# Side-chain replacements in a nanobody against MtbC1

The target was the methanogenic corrinoid protein MtbC1.

Target sequence: MRKLYEELFSALKEHDKEKAVKLAMNALENRVVDVITLYEELLTPILNSVIEEFQDEDMLIWEEHVRSEIVLCIIENAYLYILKEREQRGVNKEEEVIVLCPKFEDHIIGAKMAADIFTIAGYETIFIGSNTPWNTVIKAIEVKKPKIVCISVTNFYNIVETKNTIENIKKNFNYDIKFILSGYAFRNSDNLYKEIGGDIYIKDLKDIFLLG

Starting nanobody, numbered sequentially along the chain: QVQLVESGGGSVQAGGSLRLSCAASGKLSSVYVLGWFRQAPGKEREGVAALGYYSLVTYYADSVKGRFTVSLDNAKNTVYLQMNSLKPEDTALYYCAAALRGELGVLEPEDFDYWGQGTQVTVSA

Co-folded model of the target and the binder:
């Protein structure tokens, strides 16, 4: 872990996309890590460390953006390993999950990671994407009729739009929908997710495996 | 705050089979890797097999690959090591271990945070 962490961290600091992707894919291929370990113990902490590296806000912003794009590339290249892990686990939840970020929320990585872990856990997962208005979510629910809607919120300001989304879903549908909330916006409050209409808070990606 | 208890050790003739069990309890939601290690007399503790607690991805030392199988019963929180085609060289004290953060493919004792007491496996020629 420490050696792989340091190598991957160095590649991201140097903006070396090719090296970062190769390191991550080789680690998955050789079973040095599984997907949940890659996401929670490597990618997430390395990406979050950028806050501590830079005092200058403009340095922070562009560095975080470049590293986030490389991390997203790693996540997309992990897709076949995600499917392989789902098959190895052999669990089929026979439930559809929609995963999204609310309107105004552009931070997609946490939601994409959550969608991938839902897939490994055996859910039929639809990742809508970032910046999704509640009207759009309503239409997706009409078609897919999921039992679970997972909303990932990074910026605290987007709690208001998340509440609006949950409220409008509840107005438009009578069947039981479980609202799972995740993301940095909830980190400092034990009850915020409940206050806006959520049923479950996922602090860590591994909590997805414990839902059942 | 994770407790590990091994069982199932014993004596067997070469070519035989044995199944070890490791009952895990405590704060298991913090565990990422479950592993089996062994220590023969006069040798260092060596990794045998590992399993991702959530993914069930498995990794094996070259010396046991194809002969040993690690698995997890989630309902009982019990990890198993099925040992087939046993050889005298497999004689050792076998330990169950848990890592709160760790790599599957490294199998280094220092990466594991919790350990069981060990169970003896003896393979006669």
């Amino acid at each position: 872990m420490r050696k792989l962490y340091e190598e991957l961290f160095s590649a991201l600091k140097e903006h070396d996309k090719e090296k970062a992707v190769k390191l991550a894919m080789n680690a998955l291929e050789n079973r040095v890590v599984d997907v949940i370990t890659l996401y929670e113990e490597l990618l997430t902490p390395i990406l979050n460390s950028v806050i501590e590296e830079f005092q200058d806000e403009d340095m922070l912003i562009w560095e975080e953006h470049v590293r986030s794009e490389i991390v997203l590339c790693i996540i997309e290249n992990a897709y076949l390993y995600i499917l392989k892990e789902r098959e190895q686990r052999g669990v089929n939840k026979e439930e559809e999950v929609i995963v999204l970020c609310p309107k105004f929320e552009d931070h997609i990585i946490g939601a994409k990671m959550a969608a991938d872990i839902f897939t490994i856990a055996g859910y039929e997962t639809i990742f809508i994407g970032s910046n999704t208005p509640w009207n759009t979510v309503i239409k997706a629910i009409e078609v897919k009729k999921p039992k679970i809607v997972c909303i990932s919120v990074t910026n605290f300001y987007n709690i208001v739009e998340t509440k609006n989304t949950i409220e409008n879903i509840k107005k438009n549908f009578n069947y039981d929908i479980k609202f799972i909330l995740s993301g940095y916006a909830f980190r400092n409050s034990d009850n915020l997710y409940k206050e806006i209409g959520g049923d479950i808070y996922i602090k860590d990606l591994k909590d997805i495996f414990l839902l059942g | 705050q994770v407790q590990l208890v091994e069982s199932g050790g014993g004596s067997v003739q070469a070519g035989g089979s044995l199944r070890l069990s490791c009952a895990a309890s405590g704060k298991l939601s913090s565990v990422y890797v479950l592993g089996w290690f062994r220590q023969a007399p006069g040798k260092e503790r060596e990794g045998v097999a590992a399993l991702g607690y959530y993914s069930l991805v498995t990794y094996y030392a070259d010396s046991v690959k194809g002969r040993f199988t690690v698995s997890l019963d989630n309902a009982k929180n019990t990890v198993y090591l099925q040992m087939n085609s046993l050889k005298p060289e497999d004689t050792a004290l076998y330990y169950c271990a848990a890592a709160l953060r760790g790599e599957l493919g490294v199998l280094e004792p220092e990466d594991f945070d919790y350990w069981g007491q060990g169970t003896q496996v003896t393979v006669s020629a």

No binder described here was made or assayed, and all structures and binding effects are predictions.

## Tyrosine 54 to serine, serine 55 to threonine, arginine 101 to glutamine

The first candidate combined tyrosine 54 to serine, serine 55 to threonine and arginine 101 to glutamine, and the predicted effect on binding was strongly unfavorable. In the parent sequence's CDR2, Tyr54 lay against target Lys206 and Phe209, and Ser55 hydrogen-bonded to target Asp34. In CDR3, Arg101 formed a salt bridge with target Glu41. The candidate could not be placed reliably, and no single replacement could be blamed.

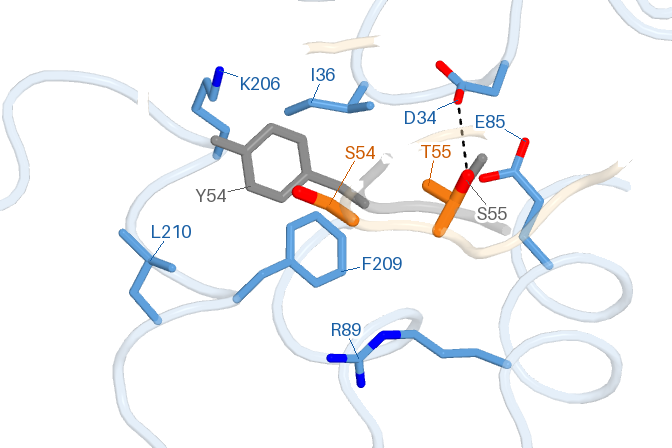
Serine 55 to threonine and tyrosine 54 to serine near target Asp34, Arg89, Lys206 and Phe209, with old side chains gray, new ones orange and target residues blue. Throughout, dashed lines are the polar contacts of just the one model drawn; the discussion ignores those that don't recur across predictions.

## Arginine 101 to serine

As a result of changing arginine 101 to serine, predicted affinity increased. The salt bridge to target Glu41 became a hydrogen bond, and the binder gained backbone hydrogen bonds from Gly102 to Glu41 and from Ser29 to target Lys206. The shorter side chain may have let CDR3 settle closer to the target. This candidate became the parent sequence.

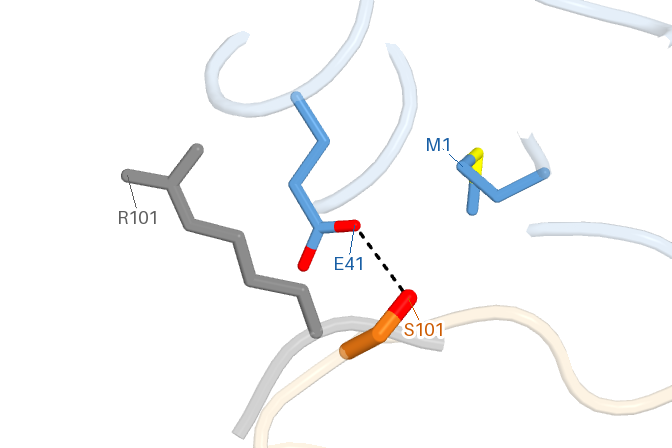
Arginine 101 to serine, with target Met1 and Glu41.

## Tyrosine 54 to valine

With tyrosine 54 changed to valine, the binder was predicted to grip the target far worse. No dependable complex emerged. Tyr54 had made a backbone hydrogen bond to target Arg89 while its ring covered target Lys206 and Phe209. Valine, although hydrophobic, was probably too short to span that surface.

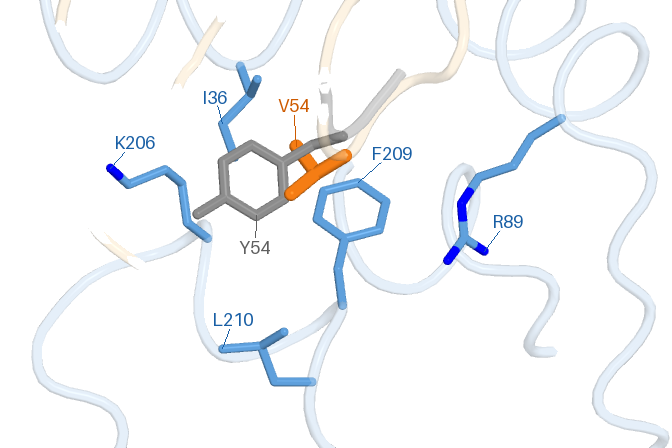
Tyrosine 54 to valine, with target Arg89, Lys206 and Phe209.

## Tyrosine 32 to aspartate

The binder with tyrosine 32 changed to aspartate was expected to bind far less avidly than the parent sequence. Tyr32, in CDR1, had hydrogen-bonded to target Glu40 and rested on target Lys206. The candidate's position was uncertain, but a carboxylate beside target Glu40 and Glu41 would probably be repelled.

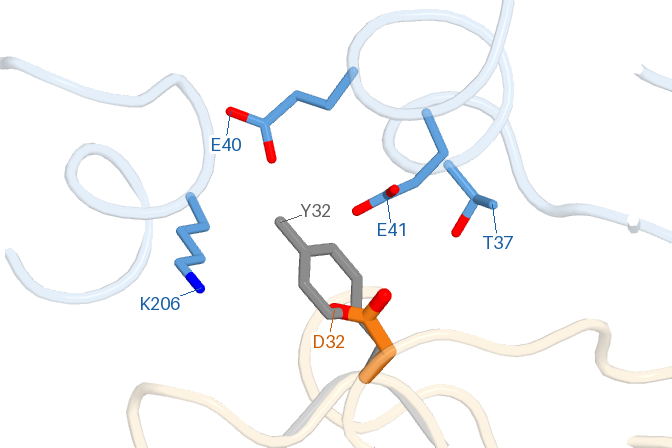
Tyrosine 32 to aspartate, with target Glu40, Glu41 and Lys206.

## Tyrosine 54 to glutamate

Tyrosine 54 to glutamate was evaluated next, and the prediction was strongly unfavorable. No binding mode was well defined. Glutamate could in principle pair with target Lys206 or Arg89, but that apparently did not compensate for losing the ring against target Phe209 and the lysine's aliphatic stem.

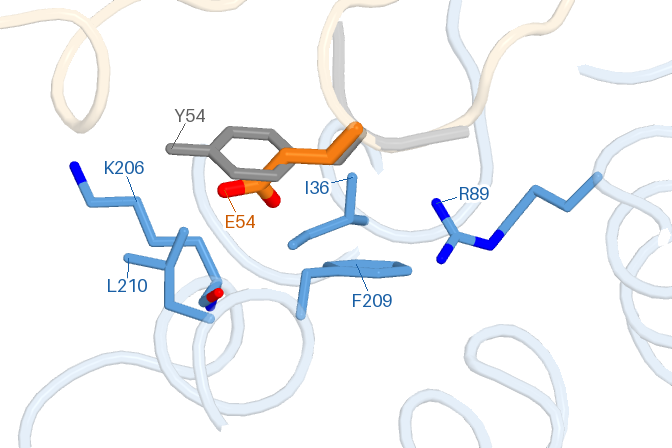
Tyrosine 54 to glutamate, overlaid on the parent's pose, with target Arg89, Lys206 and Phe209.

## Serine 29 to methionine, glycine 52 to arginine, tyrosine 59 to tryptophan

After serine 29 to methionine, glycine 52 to arginine and tyrosine 59 to tryptophan, predicted affinity fell sharply. Ser29 had made a backbone hydrogen bond to target Lys206. In CDR2, Gly52 had only grazed target Asp34, as Tyr59 had target Asn30 and Arg31. Each replacement added bulk, so crowding was plausible, but without a credible complex the cause remained open.

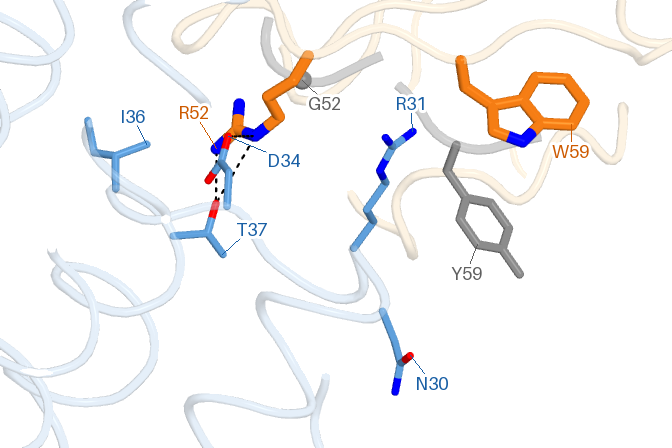
Glycine 52 to arginine and tyrosine 59 to tryptophan, with target Asn30, Arg31 and Asp34.

## Tyrosine 32 to serine, tyrosine 59 to glycine, serine 101 to histidine

With tyrosine 32 to serine, tyrosine 59 to glycine and serine 101 to histidine, the modelled grip on the target was much weaker. The replacements removed the side chains that had hydrogen-bonded to target Glu40 (Tyr32) and Glu41 (Ser101), along with the peripheral Tyr59 ring. The candidate found no convincing placement, and the effects could not be separated.

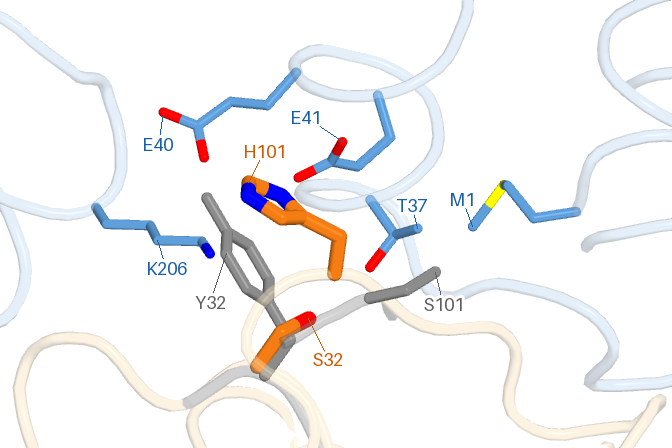
Tyrosine 32 to serine and serine 101 to histidine, with target Glu40, Glu41 and Lys206.

## Tyrosine 32 to histidine, tyrosine 54 to histidine, glycine 102 to alanine

The binder carrying tyrosine 32 to histidine, tyrosine 54 to histidine and glycine 102 to alanine was predicted to bind far less avidly than the parent sequence. Both rings flanking target Lys206 became smaller and more polar, and a methyl group was added where the CDR3 backbone had bonded to target Glu41. Any of these could have contributed, and the pose was too uncertain to tell.

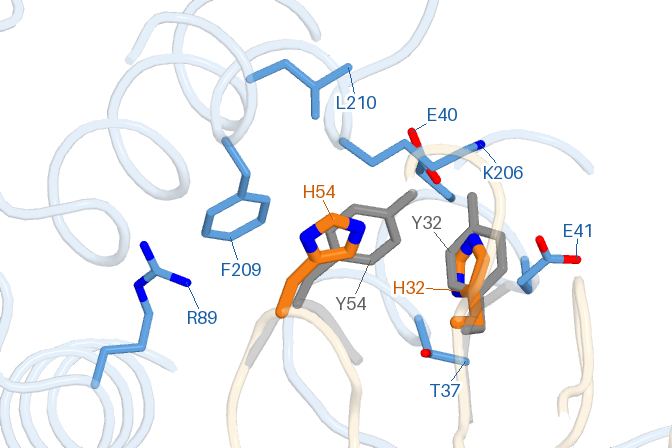
Tyrosine 32 to histidine and tyrosine 54 to histidine, with target Glu40, Arg89, Lys206 and Phe209.

## Glycine 52 to glutamine

For glycine 52 to glutamine, the computed verdict was unfavorable. Gln52 pressed against target Asp34, which glycine had only brushed. However, binder Glu103 lost its packing with target Val32, and binder Gly105 lost its main-chain hydrogen bond with target Arg31. The added bulk appeared to displace CDR3, costing more than the new contact gave.

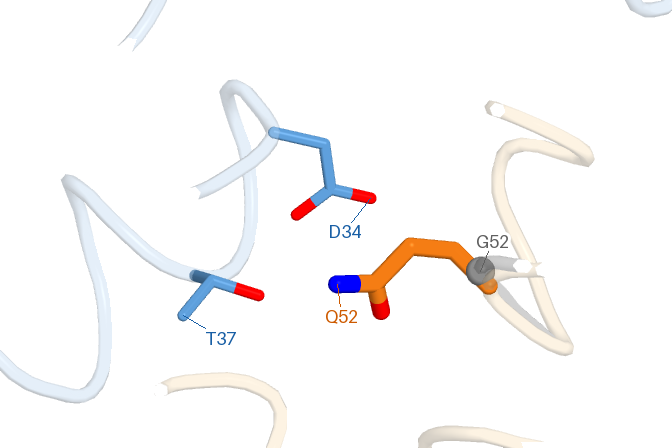
Glycine 52 to glutamine, with target Asp34 and Thr37.

## Valine 57 to leucine

When valine 57 was changed to leucine, predicted affinity held about level. Val57, in CDR2, had sat against target Arg31, Asp34 and Glu85. Leu57 touched Glu85 and Gln88 instead, while binder Leu104 picked up contact with Arg31. The exchange appeared even, and the parent sequence was retained.

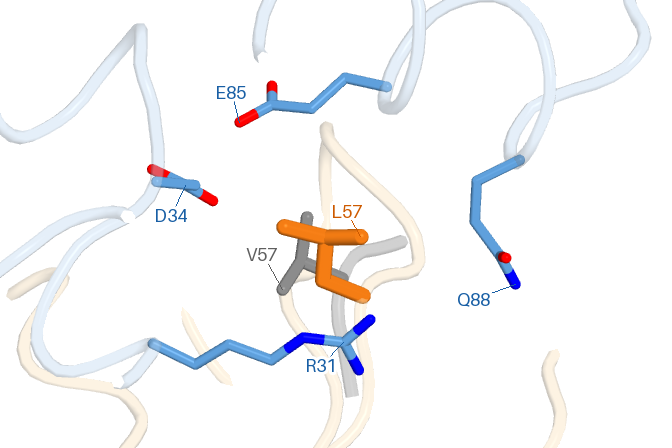
Valine 57 to leucine, with target Arg31, Asp34, Glu85 and Gln88.

## Glycine 102 to serine

With glycine 102 changed to serine, the binder was expected to grip the target far worse, and it yielded no trustworthy pose. Gly102 had bonded to target Glu41 through its backbone. That close approach may require a conformation, or a lack of bulk, that only glycine offers, which would also fit the earlier alanine-containing candidate.

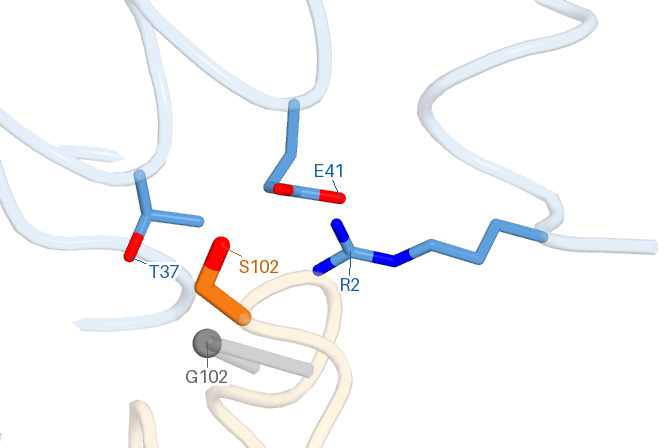
Glycine 102 to serine, with target Arg2, Thr37 and Glu41.

## Tyrosine 32 to arginine

The binder with tyrosine 32 changed to arginine was predicted to bind more avidly than the parent sequence. Tyrosine's hydrogen bond to target Glu40 and its packing on target Lys206 gave way to salt bridges with Glu40 and Glu41. A long, positive side chain seemed to suit this acidic patch, in keeping with the result for aspartate. The replacement was carried forward.

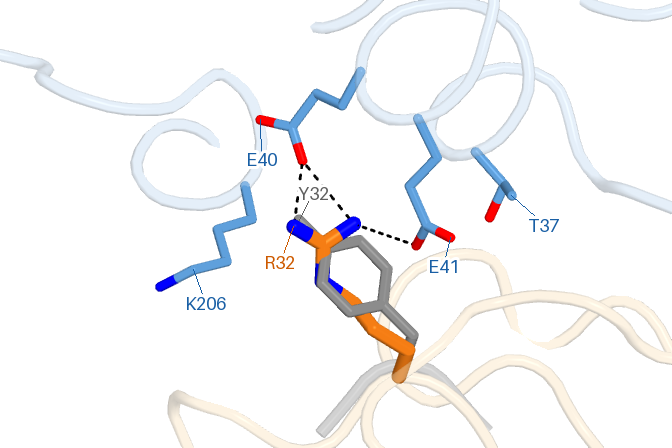
Tyrosine 32 to arginine, with target Glu40, Glu41 and Lys206.

## Serine 29 to tyrosine, leucine 100 to phenylalanine, valine 106 to asparagine

Serine 29 to tyrosine, leucine 100 to phenylalanine and valine 106 to asparagine were assessed together, and the prediction was favorable. In this parent sequence, Ser29 of CDR1 had only marginal contact with target Lys206. Tyr29 hydrogen-bonded to target Asp204 and Asp207, made a backbone hydrogen bond to Lys206, and lay against Lys206 and Leu210.

In CDR3, position 100 still only skimmed target Glu41, and position 106 still made no persistent contact. Binder Arg32 now sat near the like charge of Lys206. The new contacts clustered at Tyr29, but no candidate isolated its contribution. All three replacements entered the parent sequence.

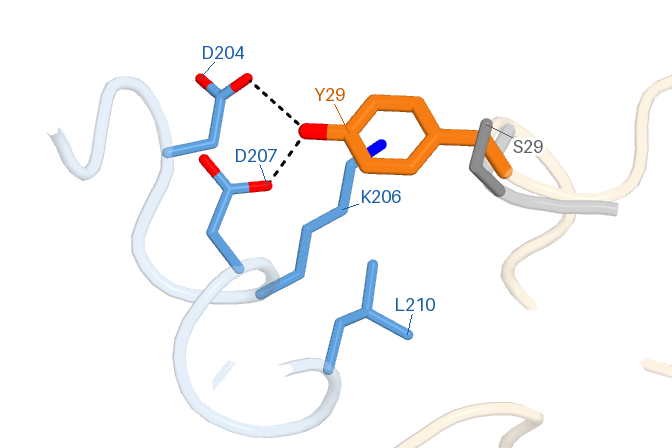
Serine 29 to tyrosine, with target Asp204, Lys206, Asp207 and Leu210.

## Valine 57 to glutamate

Changing valine 57 to glutamate lowered predicted affinity steeply. Glu57 gained a salt bridge with target Arg31 but lay against the negative charge of target Glu85. Binder Thr58 lost a hydrogen bond to Arg31, and binder Tyr29 lost its backbone bond to target Lys206. This site of mixed charge apparently suited nonpolar valine or leucine better than an acid.

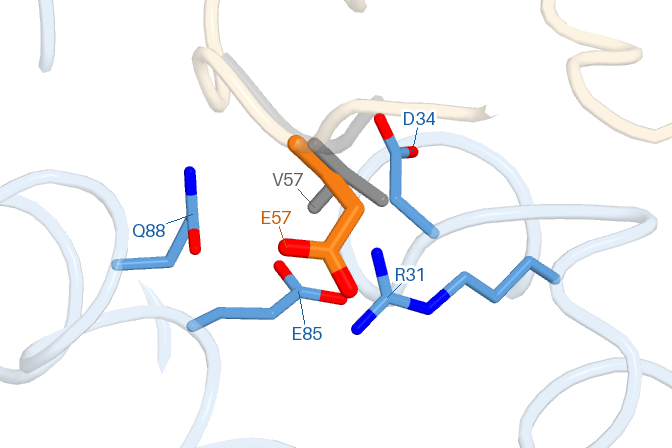
Valine 57 to glutamate, with target Arg31, Asp34 and Glu85.

## Arginine 32 to glutamate

With arginine 32 changed to glutamate, the computed grip on the target was far poorer. Packing on target Glu41 persisted, but the salt bridges to Glu40 and Glu41 became like-charge pairings. Their repulsion probably outweighed any relief from removing a positive charge near target Lys206.

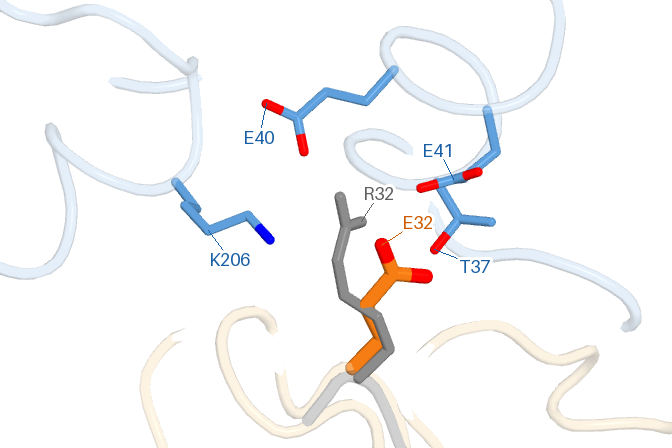
Arginine 32 to glutamate, with target Glu40, Glu41 and Lys206.

## The resulting design

The best design carried serine 29 to tyrosine, tyrosine 32 to arginine, leucine 100 to phenylalanine, arginine 101 to serine and valine 106 to asparagine. It was predicted to bind far better than the starting nanobody, with a confidently modelled interface.

Final sequence: QVQLVESGGGSVQAGGSLRLSCAASGKLYSVRVLGWFRQAPGKEREGVAALGYYSLVTYYADSVKGRFTVSLDNAKNTVYLQMNSLKPEDTALYYCAAAFSGELGNLEPEDFDYWGQGTQVTVSA

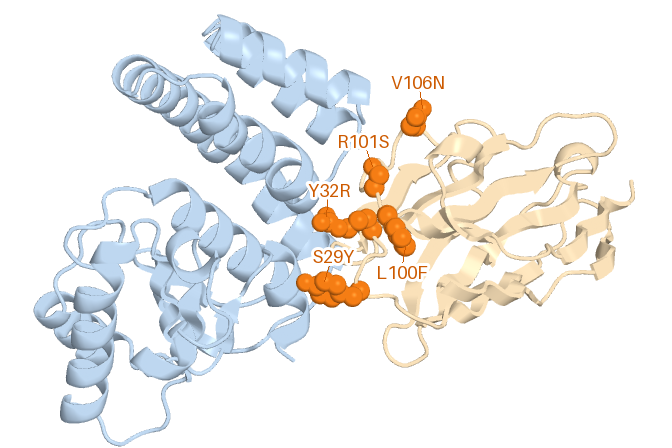
The final complex, with the target pale blue, the binder pale orange and side chains that differ from the start as orange spheres.

## What the predictions favored

In CDR1, the predictions favored arginine at position 32, facing target Glu40 and Glu41. Tyr29 reached target Asp204, Asp207 and Leu210, although it was favored only as part of a combination.

In CDR2, they favored tyrosine at 54 against target Lys206 and Phe209, a nonpolar side chain at 57 and glycine at 52. Binder Ser55 also hydrogen-bonded to target Asp34, Leu56 rested on Arg89, and Thr58 bonded to Arg31.

In CDR3, they favored serine over arginine at 101 and glycine at 102. Binder Glu103, Leu104 and Gly105, which were never varied, held target Met1, Val32 and Arg31, largely through hydrogen bonds involving the backbone.

The changes to avoid, by these predictions, were acids at binder positions 32 and 57, loss of the Tyr54 ring, and side chains at 52 or 102. A new contact was not enough when it came with repulsion or the loss of existing backbone bonds.